The starting design is an 87-residue helical minibinder aimed at an archaeal PIN domain-containing protein. It sits against the target using its third and fourth helices and the loop between them.

Target sequence: MPAVDTEALFAFNPKDSKHEQVIELLKRQSDVIAPDTALLEFQIVVRNRRRKATEVRKAMLALREALARYEVKEASTLTSSVLVHQCELEEEYELSYFDSLVAASALALDQKIISDDEAFDRIPDLERVPLSKS

Starting design: SSAEVERRRKELRAVLREYRQNGGSAEVQRRLREALRRLLEALAEAVEDPEAKRRLERRASWAAAVNPEYVESQYRNLAERYGLPVD

Structure prediction before any mutation:
């Protein structure tokens, strides 16, 4: 049951360059999970591009519809224990704040992450499933 | 030891059954994560490979972060990797 990172969430948009890749992966992979930490980063990125809450709301509604369409479940992972683990991952593997946070979420779930970011390969207990075939 | 691993495996499976049958009170969820931690520690003591031992000890240290709904899945991954009964 792999977790998507934030990049994979953006790929649900048909205009995203990785859209066909994520859709094809979802045909092969059941039980895909959207962790709350990736959803939070998604909104932060959208907020940085759009200043009005109404426009951010429209983007979040579109994402929610896409998650439902592809039967992607949401998981709550944002706990103090995950936040402690995030700090350890950031320090030990020199990951960015949000990469380490999403990694801590994935480790709290099924220890698998859908991402083209090779930085996740630094974490031995985390299996990365690329969106790109190579 | 192998006997300690089997004891902790049975304890975890018992709490998993309780979790599935009764939902997840905070008490059952805490017991579930604790049982996972103890299984990981027992596995760490049983493996000879120093790298595998370190990884299992590290996983045990953050077992409290594991989402209770995913403890069964994490057990199945451990069972496959370390040759435990899946039940």
């Amino acid at each position: 049951m792999p977790a998507v990172d934030t990049e994979a969430l953006f790929a649900f948009n048909p205009k995203d360059s990785k859209h066909e890749q994520v859709i094809e992966l979802l045909k092969r992979q059941s039980d895909v999970i959207a962790p709350d930490t990736a959803l939070l980063e998604f909104q932060i990125v959208v907020r940085n591009r759009r200043r009005k809450a109404t426009e951010v709301r429209k983007a979040m509604l579109a994402l929610r519809e896409a998650l439902a369409r592809y039967e992607v479940k949401e998981a709550s992972t944002l706990t103090s224990s995950v936040l402690v683990h995030q700090c350890e991952l950031e320090e030990e593997y020199e990951l960015s704040y949000f990469d380490s946070l999403v990694a801590a979420s994935a480790l709290a779930l099924d220890q698998k992450i859908i991402s083209d970011d090779e930085a996740f390969d630094r974490i031995p207990d985390l299996e990365r499933v690329p969106l790109s075939k190579s | 030891s192998s006997a300690e691993v089997e004891r902790r495996r049975k304890e975890l499976r018992a709490v998993l059954r309780e979790y599935r049958q009764n939902g997840g009170s905070a008490e059952v969820q805490r017991r579930l994560r604790e049982a996972l931690r103890r299984l990981l520690e027992a596995l760490a003591e049983a493996v000879e490979d120093p790298e595998a031992k370190r990884r299992l000890e590290r996983r045990a240290s953050w077992a409290a972060a594991v989402n209770p709904e995913y403890v069964e899945s994490q057990y199945r991954n451990l069972a496959e990797r370390y040759g435990l009964p899946v039940d």

On the binder's third helix, Arg58 forms a salt bridge with target Glu92, and Arg59 hydrogen-bonds to target Gln111 while lying against Asp125. Binder Trp62 rests on the target's His85 and Leu107, with a hydrogen bond to the histidine, and binder Ala65 meets target Ser81 and Val82. In the binder's loop, Asn67 bonds to the target backbone at Ser76 and Ala108. From the fourth helix, Tyr70 covers target Met1, Ile33 and Leu109, while Ser73, Gln74 and Asn77 make hydrogen bonds along the target's Leu107 to Asp110 stretch.

Every structure and outcome here is a prediction, with no binding measurements behind it. Each mutant is built from, and compared with, the best design so far, called the working design. All substitutions are in the binder.

## Mutant 1: position 74

Gln74→Asn, in the fourth helix, outperforms the starting design in silico. The glutamine hydrogen-bonds to the target backbone at Leu107 and Leu109 and leans on Gln111. Asparagine, one carbon shorter, keeps the Leu109 bond, gives up the Leu107 bond and forms one to Gln111. Nearby, binder Trp62 loses its bond to target His85 but gains packing against Gln111. The shorter amide may simply fit this stretch more comfortably. This mutant becomes the working design.

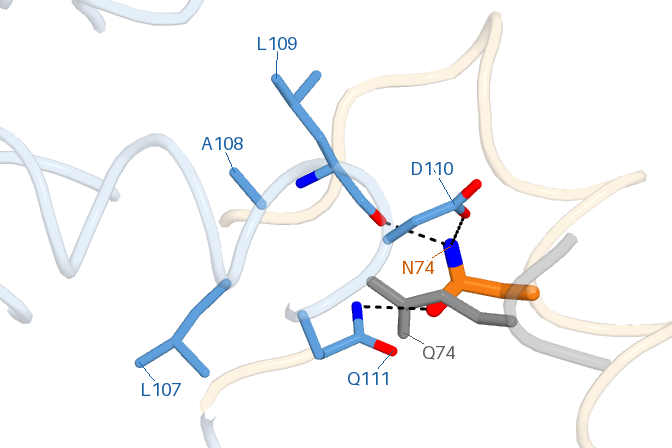
Gln74→Asn beside target Leu107, Leu109 and Gln111, with the old side chain in gray, the new one in orange and target residues in blue. Only one of the repeated predictions is pictured each time, with dashes for its possible hydrogen bonds; the discussion ignores those that don't recur across predictions.

## Mutant 2: positions 55, 62 and 65

With Arg55→Asn, Trp62→Leu and Ala65→Tyr together, computed binding goes down sharply. The mutant cannot be placed reliably on the target, so only the old contacts are known. Arg55 bonds to the backbone of target Pro124, Trp62 lies across target His85, Leu107 and Gln111, and Ala65 sits against target Ser81 and Val82. Shrinking the tryptophan could leave a gap, and tyrosine could crowd the alanine's spot, but the effects of these third-helix substitutions cannot be separated.

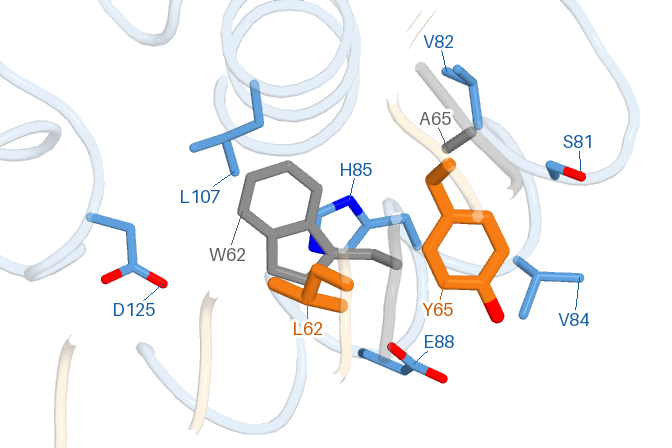
Trp62→Leu and Ala65→Tyr near target Ser81, Val82, His85 and Leu107.

## Mutant 3: position 74

Asn74→Phe ranks far lower than the working design, and no dependable bound structure emerges. A phenyl ring cannot replace the asparagine's hydrogen bonds to target Gln111 and the Leu109 backbone. It probably also adds too much bulk beside polar groups that need partners. Asn74 stays.

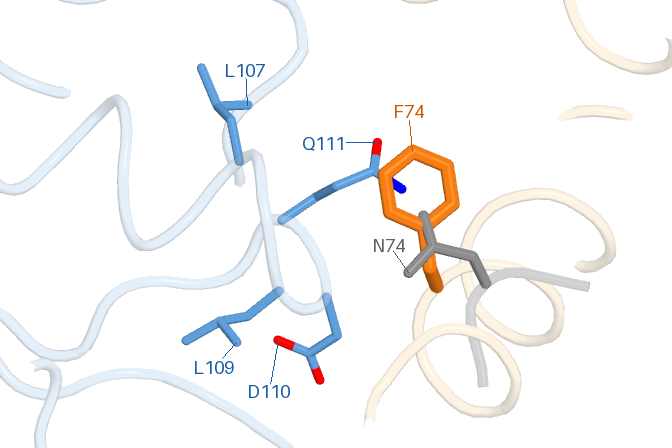
Asn74→Phe next to target Leu109, Asp110 and Gln111.

## Mutant 4: position 70

Tyr70→Ala ranks higher and joins Asn74 in the working design. The tyrosine, on the fourth helix, touches target Met1, Ile33 and Leu109. Alanine no longer reaches Ile33 but still meets Met1 and Leu109, and binder Ser73 now packs against target Asp110. One reading is that the ring holds the helix slightly away from the surface, whereas a methyl group supplies nonpolar contact and lets it settle.

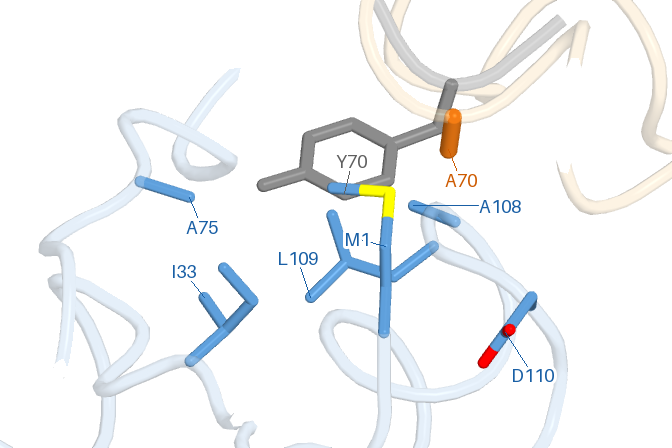
Tyr70→Ala among target Met1, Ile33, Leu109 and Asp110.

## Mutant 5: position 62

Trp62→Phe underperforms in silico. Phenylalanine still lies on target His85 and Leu107, but misses Gln111, which the tryptophan also covers. Binder Arg58 picks up packing against target Asp125, evidently without making up the difference. This patch seems to suit the broader surface of tryptophan's fused rings, and Trp62 is retained.

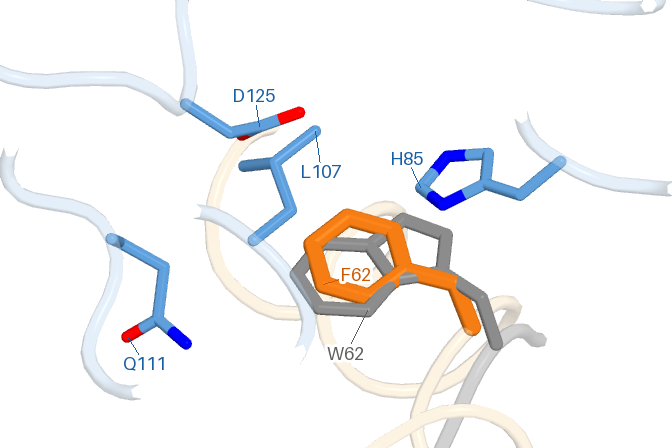
Trp62→Phe with target His85, Leu107, Gln111 and Asp125.

## Mutant 6: position 16

Leu16→Ile leaves computed binding about where it was. The position is in the first helix, and neither side chain makes lasting contact with the target. Trading one hydrophobic isomer for another away from the interface appears to matter little, so the working design keeps leucine.

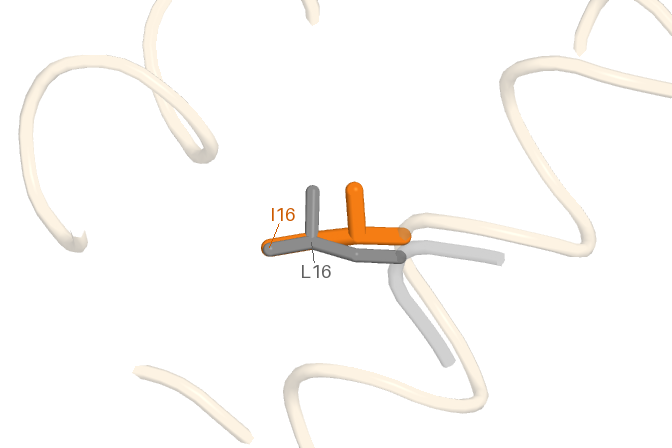
Leu16→Ile, with no target residue close enough to be drawn.

## Mutant 7: position 74

For Asn74→Tyr, computed binding goes down by a wide margin. Tyrosine lies against target Asp110 and Gln111, but the hydrogen bonds to Gln111 and the Leu109 backbone are gone. The binder's arginines also change partners: Arg58 leaves target Asp125 for Glu92, Arg54 joins it there, and Arg59 pairs with Asp125. These new salt bridges do not rescue the mutant. Together with the phenylalanine result, this suggests that an aromatic ring is a poor stand-in for a compact amide here.

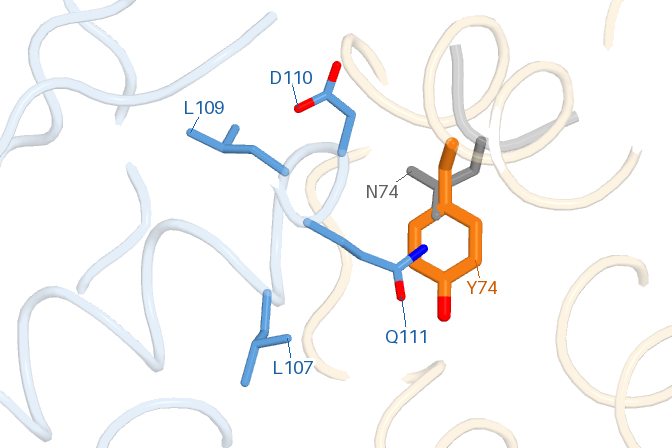
Asn74→Tyr alongside target Leu109, Asp110 and Gln111.

## Mutant 8: positions 62, 64 and 77

The combination of Trp62→Phe, Ala64→Asp and Asn77→Arg ranks worse than the working design. Phe62 again misses target Gln111, and Asp64, like the alanine before it, only grazes target Ser81. Asn77 hardly reaches target Asp110, whereas the longer arginine bonds to its backbone and forms a salt bridge with target Glu127. Binder Ser73, meanwhile, stops packing on Asp110. Since Trp62→Phe is unfavorable alone, it may account for the decline, leaving the value of the other substitutions uncertain.

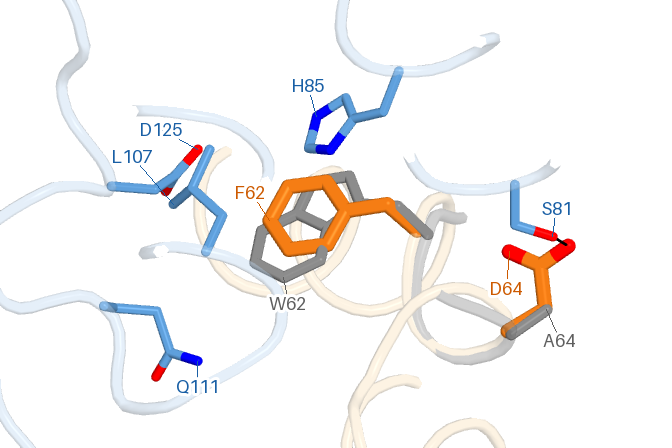
Trp62→Phe and Ala64→Asp near target Ser81, His85, Leu107 and Gln111.

## Mutant 9: positions 61, 62 and 77

A mutant carrying Ser61→Arg, Trp62→Phe and Asn77→Arg also ranks lower. Ser61 has no regular partner, while Arg61 reaches target Glu88 for a salt bridge. Arg77 hydrogen-bonds to target Gln111 and the Asp110 backbone, and binder Arg58 pairs with target Glu92. Phe62, however, now touches target His85 and Glu88, losing both Leu107 and Gln111. Exposed charge pairs compete with water and often add little, which may be why they fail to offset the lost packing. The working design is unchanged.

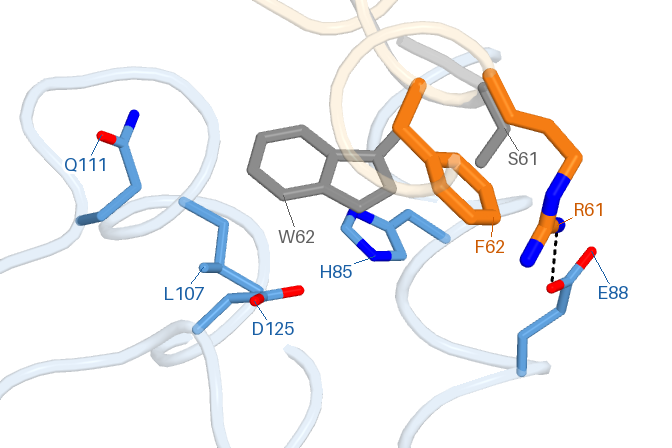
Trp62→Phe and Ser61→Arg with target His85, Glu88, Leu107 and Gln111.

## Mutant 10: positions 55, 65 and 67

Computed binding goes up with Arg55→Ala, Ala65→Ser and Asn67→Leu, and all three are carried forward. Position 55 only brushes target Asp125, before and after. Ser65 keeps the contact with target Ser81 but not Val82. In the loop, Leu67 gives up the asparagine's bond to the target's Ser76 backbone and its contact with Leu109, and packs on Thr77 and Ala108 instead. Its backbone-to-backbone hydrogen bond with Ala108 survives.

Elsewhere, binder Arg59 gains packing on target Gln111, and Asn74 trades its Gln111 bond for packing on Asp110. The leucine's nonpolar contact is a plausible source of the gain, although this mutant does not isolate it.

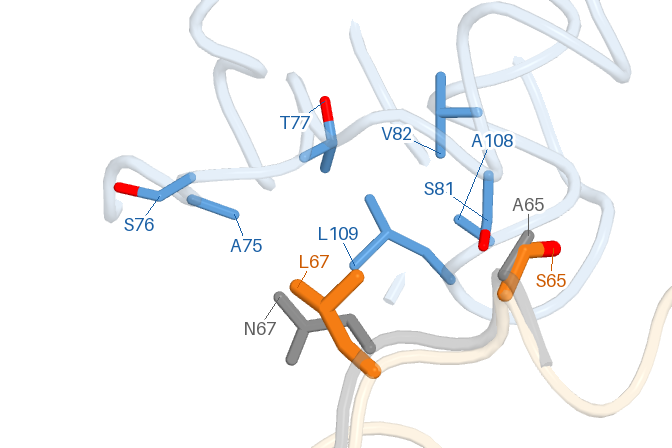
Asn67→Leu and Ala65→Ser near target Ser76, Thr77, Ser81, Val82 and Ala108.

## Mutant 11: positions 22, 62 and 65

Asn22→Gln, Trp62→Phe and Ser65→Ala together underperform the new working design in silico. Position 22 stays clear of the target, and position 65 touches target Ser81 either way. Trp62 by now spans target His85, Leu107, Gln111 and Asp125, and phenylalanine once more drops Gln111. Although binder Asn74 regains its bond to that residue, the mutant is set aside. Given its earlier showing alone, the smaller ring is the likeliest cause.

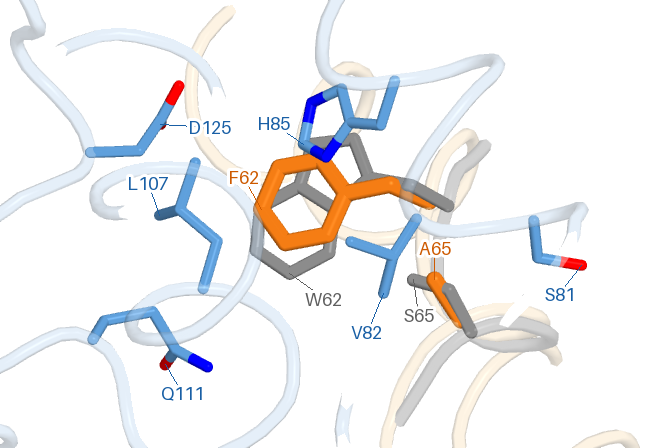
Trp62→Phe and Ser65→Ala with target Ser81, His85, Leu107, Gln111 and Asp125.

## Mutant 12: position 65

Ser65→Thr ranks about level with the working design. Both side chains rest against target Ser81. There seems to be room for threonine's extra methyl group, but it finds no new partner, and serine stays.

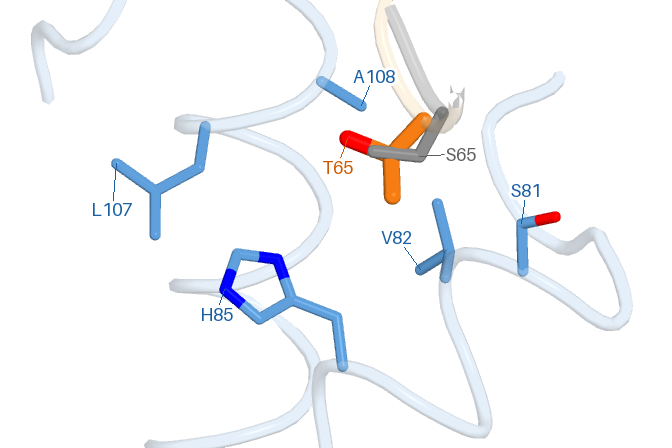
Ser65→Thr facing target Ser81 and Val82.

## Mutant 13: position 73

Ser73→Thr makes no clear difference to computed binding. Serine, on the fourth helix, touches target Met1 and Asp110 and hydrogen-bonds to the aspartate, while threonine keeps only the Asp110 packing. Binder Ser65 gains contact with target Val82, and Asn74 loses its packing on Asp110. Either these shifts balance out or the serine's hydrogen bond is worth little. The substitution is not adopted.

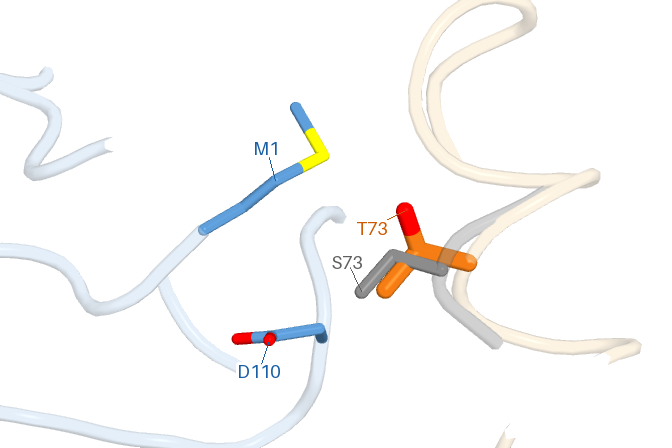
Ser73→Thr beside target Met1 and Asp110.

## Mutant 14: positions 62, 69 and 73

With Trp62→His, Glu69→Tyr and Ser73→Trp, the design ranks far worse. His62 holds on to target His85 alone, abandoning Leu107, Gln111 and Asp125. Trp73 touches target Met1 but loses the serine's packing and hydrogen bond with Asp110. Tyr69 does gain contacts: where glutamate only skims Met1, it lies on target Met1 and Leu109 and bonds to the Ser76 backbone.

Binder Ala70 loses Met1, and binder Arg58 and Arg81 find new partners, including target Tyr93 and Glu127 respectively. The pattern suggests an interface shifted by new bulk on the fourth helix and a smaller ring on the third, though no single substitution can be blamed.

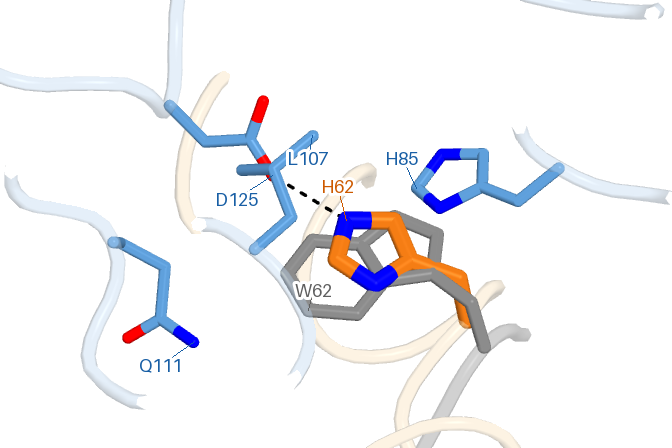
Trp62→His with target His85, Leu107, Gln111 and Asp125.

## Mutant 15: positions 65, 73 and 77

Ser65→His, Ser73→Asp and Asn77→Trp send computed binding steeply down, leaving no trustworthy placement on the target. In the working design, Ser65 meets target Ser81, Ser73 bonds to target Asp110, and Asn77 sits at the edge of that same aspartate. Asp73 would bring like charges together, and the new rings at 65 and 77 might crowd the surface. Any of these could contribute, and none is kept.

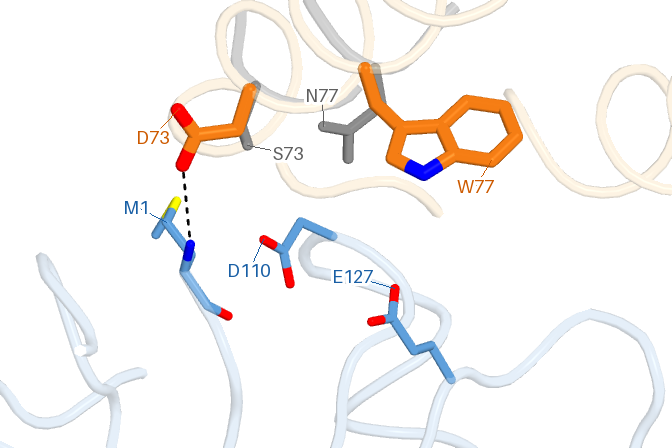
Ser73→Asp and Asn77→Trp near target Met1, Asp110 and Glu127.

## Mutant 16: position 65

Ser65→Ala performs about the same in silico, so serine remains. Alanine keeps the contact with target Ser81 and adds Val82, while binder Asn74 stops packing on target Asp110. The hydroxyl therefore looks dispensable. This also suggests that the gain in mutant 10 comes from Asn67→Leu, Arg55→Ala or both.

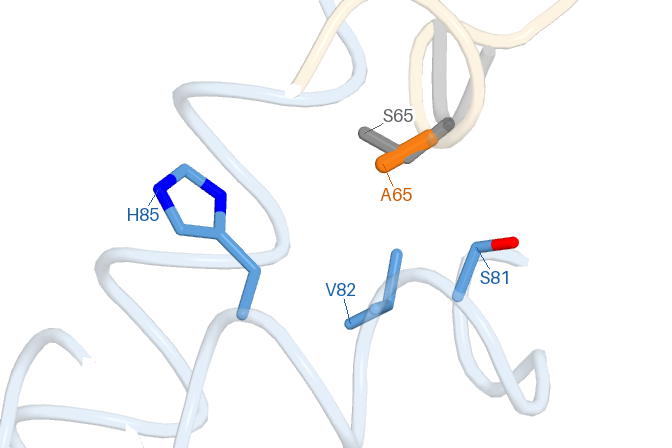
Ser65→Ala against target Ser81, Val82 and His85.

## What this target wants

The best design overall is mutant 10, which carries Arg55→Ala, Ala65→Ser, Asn67→Leu, Tyr70→Ala and Gln74→Asn. It ranks far higher than the starting design, and its interface is predicted with confidence.

Final design: SSAEVERRRKELRAVLREYRQNGGSAEVQRRLREALRRLLEALAEAVEDPEAKRALERRASWAASVLPEAVESNYRNLAERYGLPVD

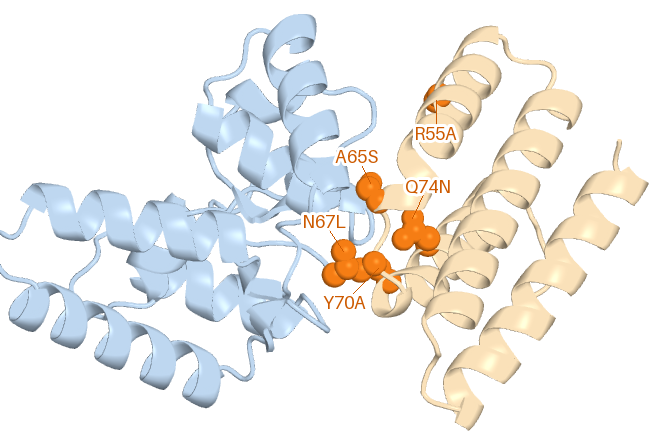
The whole final complex, with the target in pale blue, the binder in pale orange and the side chains that differ from the start as orange spheres.

The predictions favor one broad aromatic side chain surrounded mostly by compact ones. Binder Trp62 covers target His85, Leu107, Gln111 and Asp125, and every mutant with a smaller residue there ranks lower. Along the same helix, Arg58 pairs with target Asp125 and Arg59 bonds to Gln111. Position 65, facing target Ser81, does about equally well with alanine, serine or threonine.

In the binder's loop, the favored design has Leu67 against target Thr77 and Ala108, with a backbone hydrogen bond to the latter, though leucine is never tested alone. On the fourth helix, the predictions prefer small side chains: alanine at 70 against target Met1 and Leu109, serine or threonine at 73 beside Asp110, and asparagine at 74 to bond with the Leu109 backbone.

The clearest things to avoid, by these predictions, are shrinking Trp62 and putting aromatic rings at 70 or 74. Rings at 65, 73 or 77 and a negative charge at 73 are also suspect, but appear only in combination with other substitutions. Extra salt bridges do not rescue the computed binding of any mutant that gives up Trp62 or Asn74.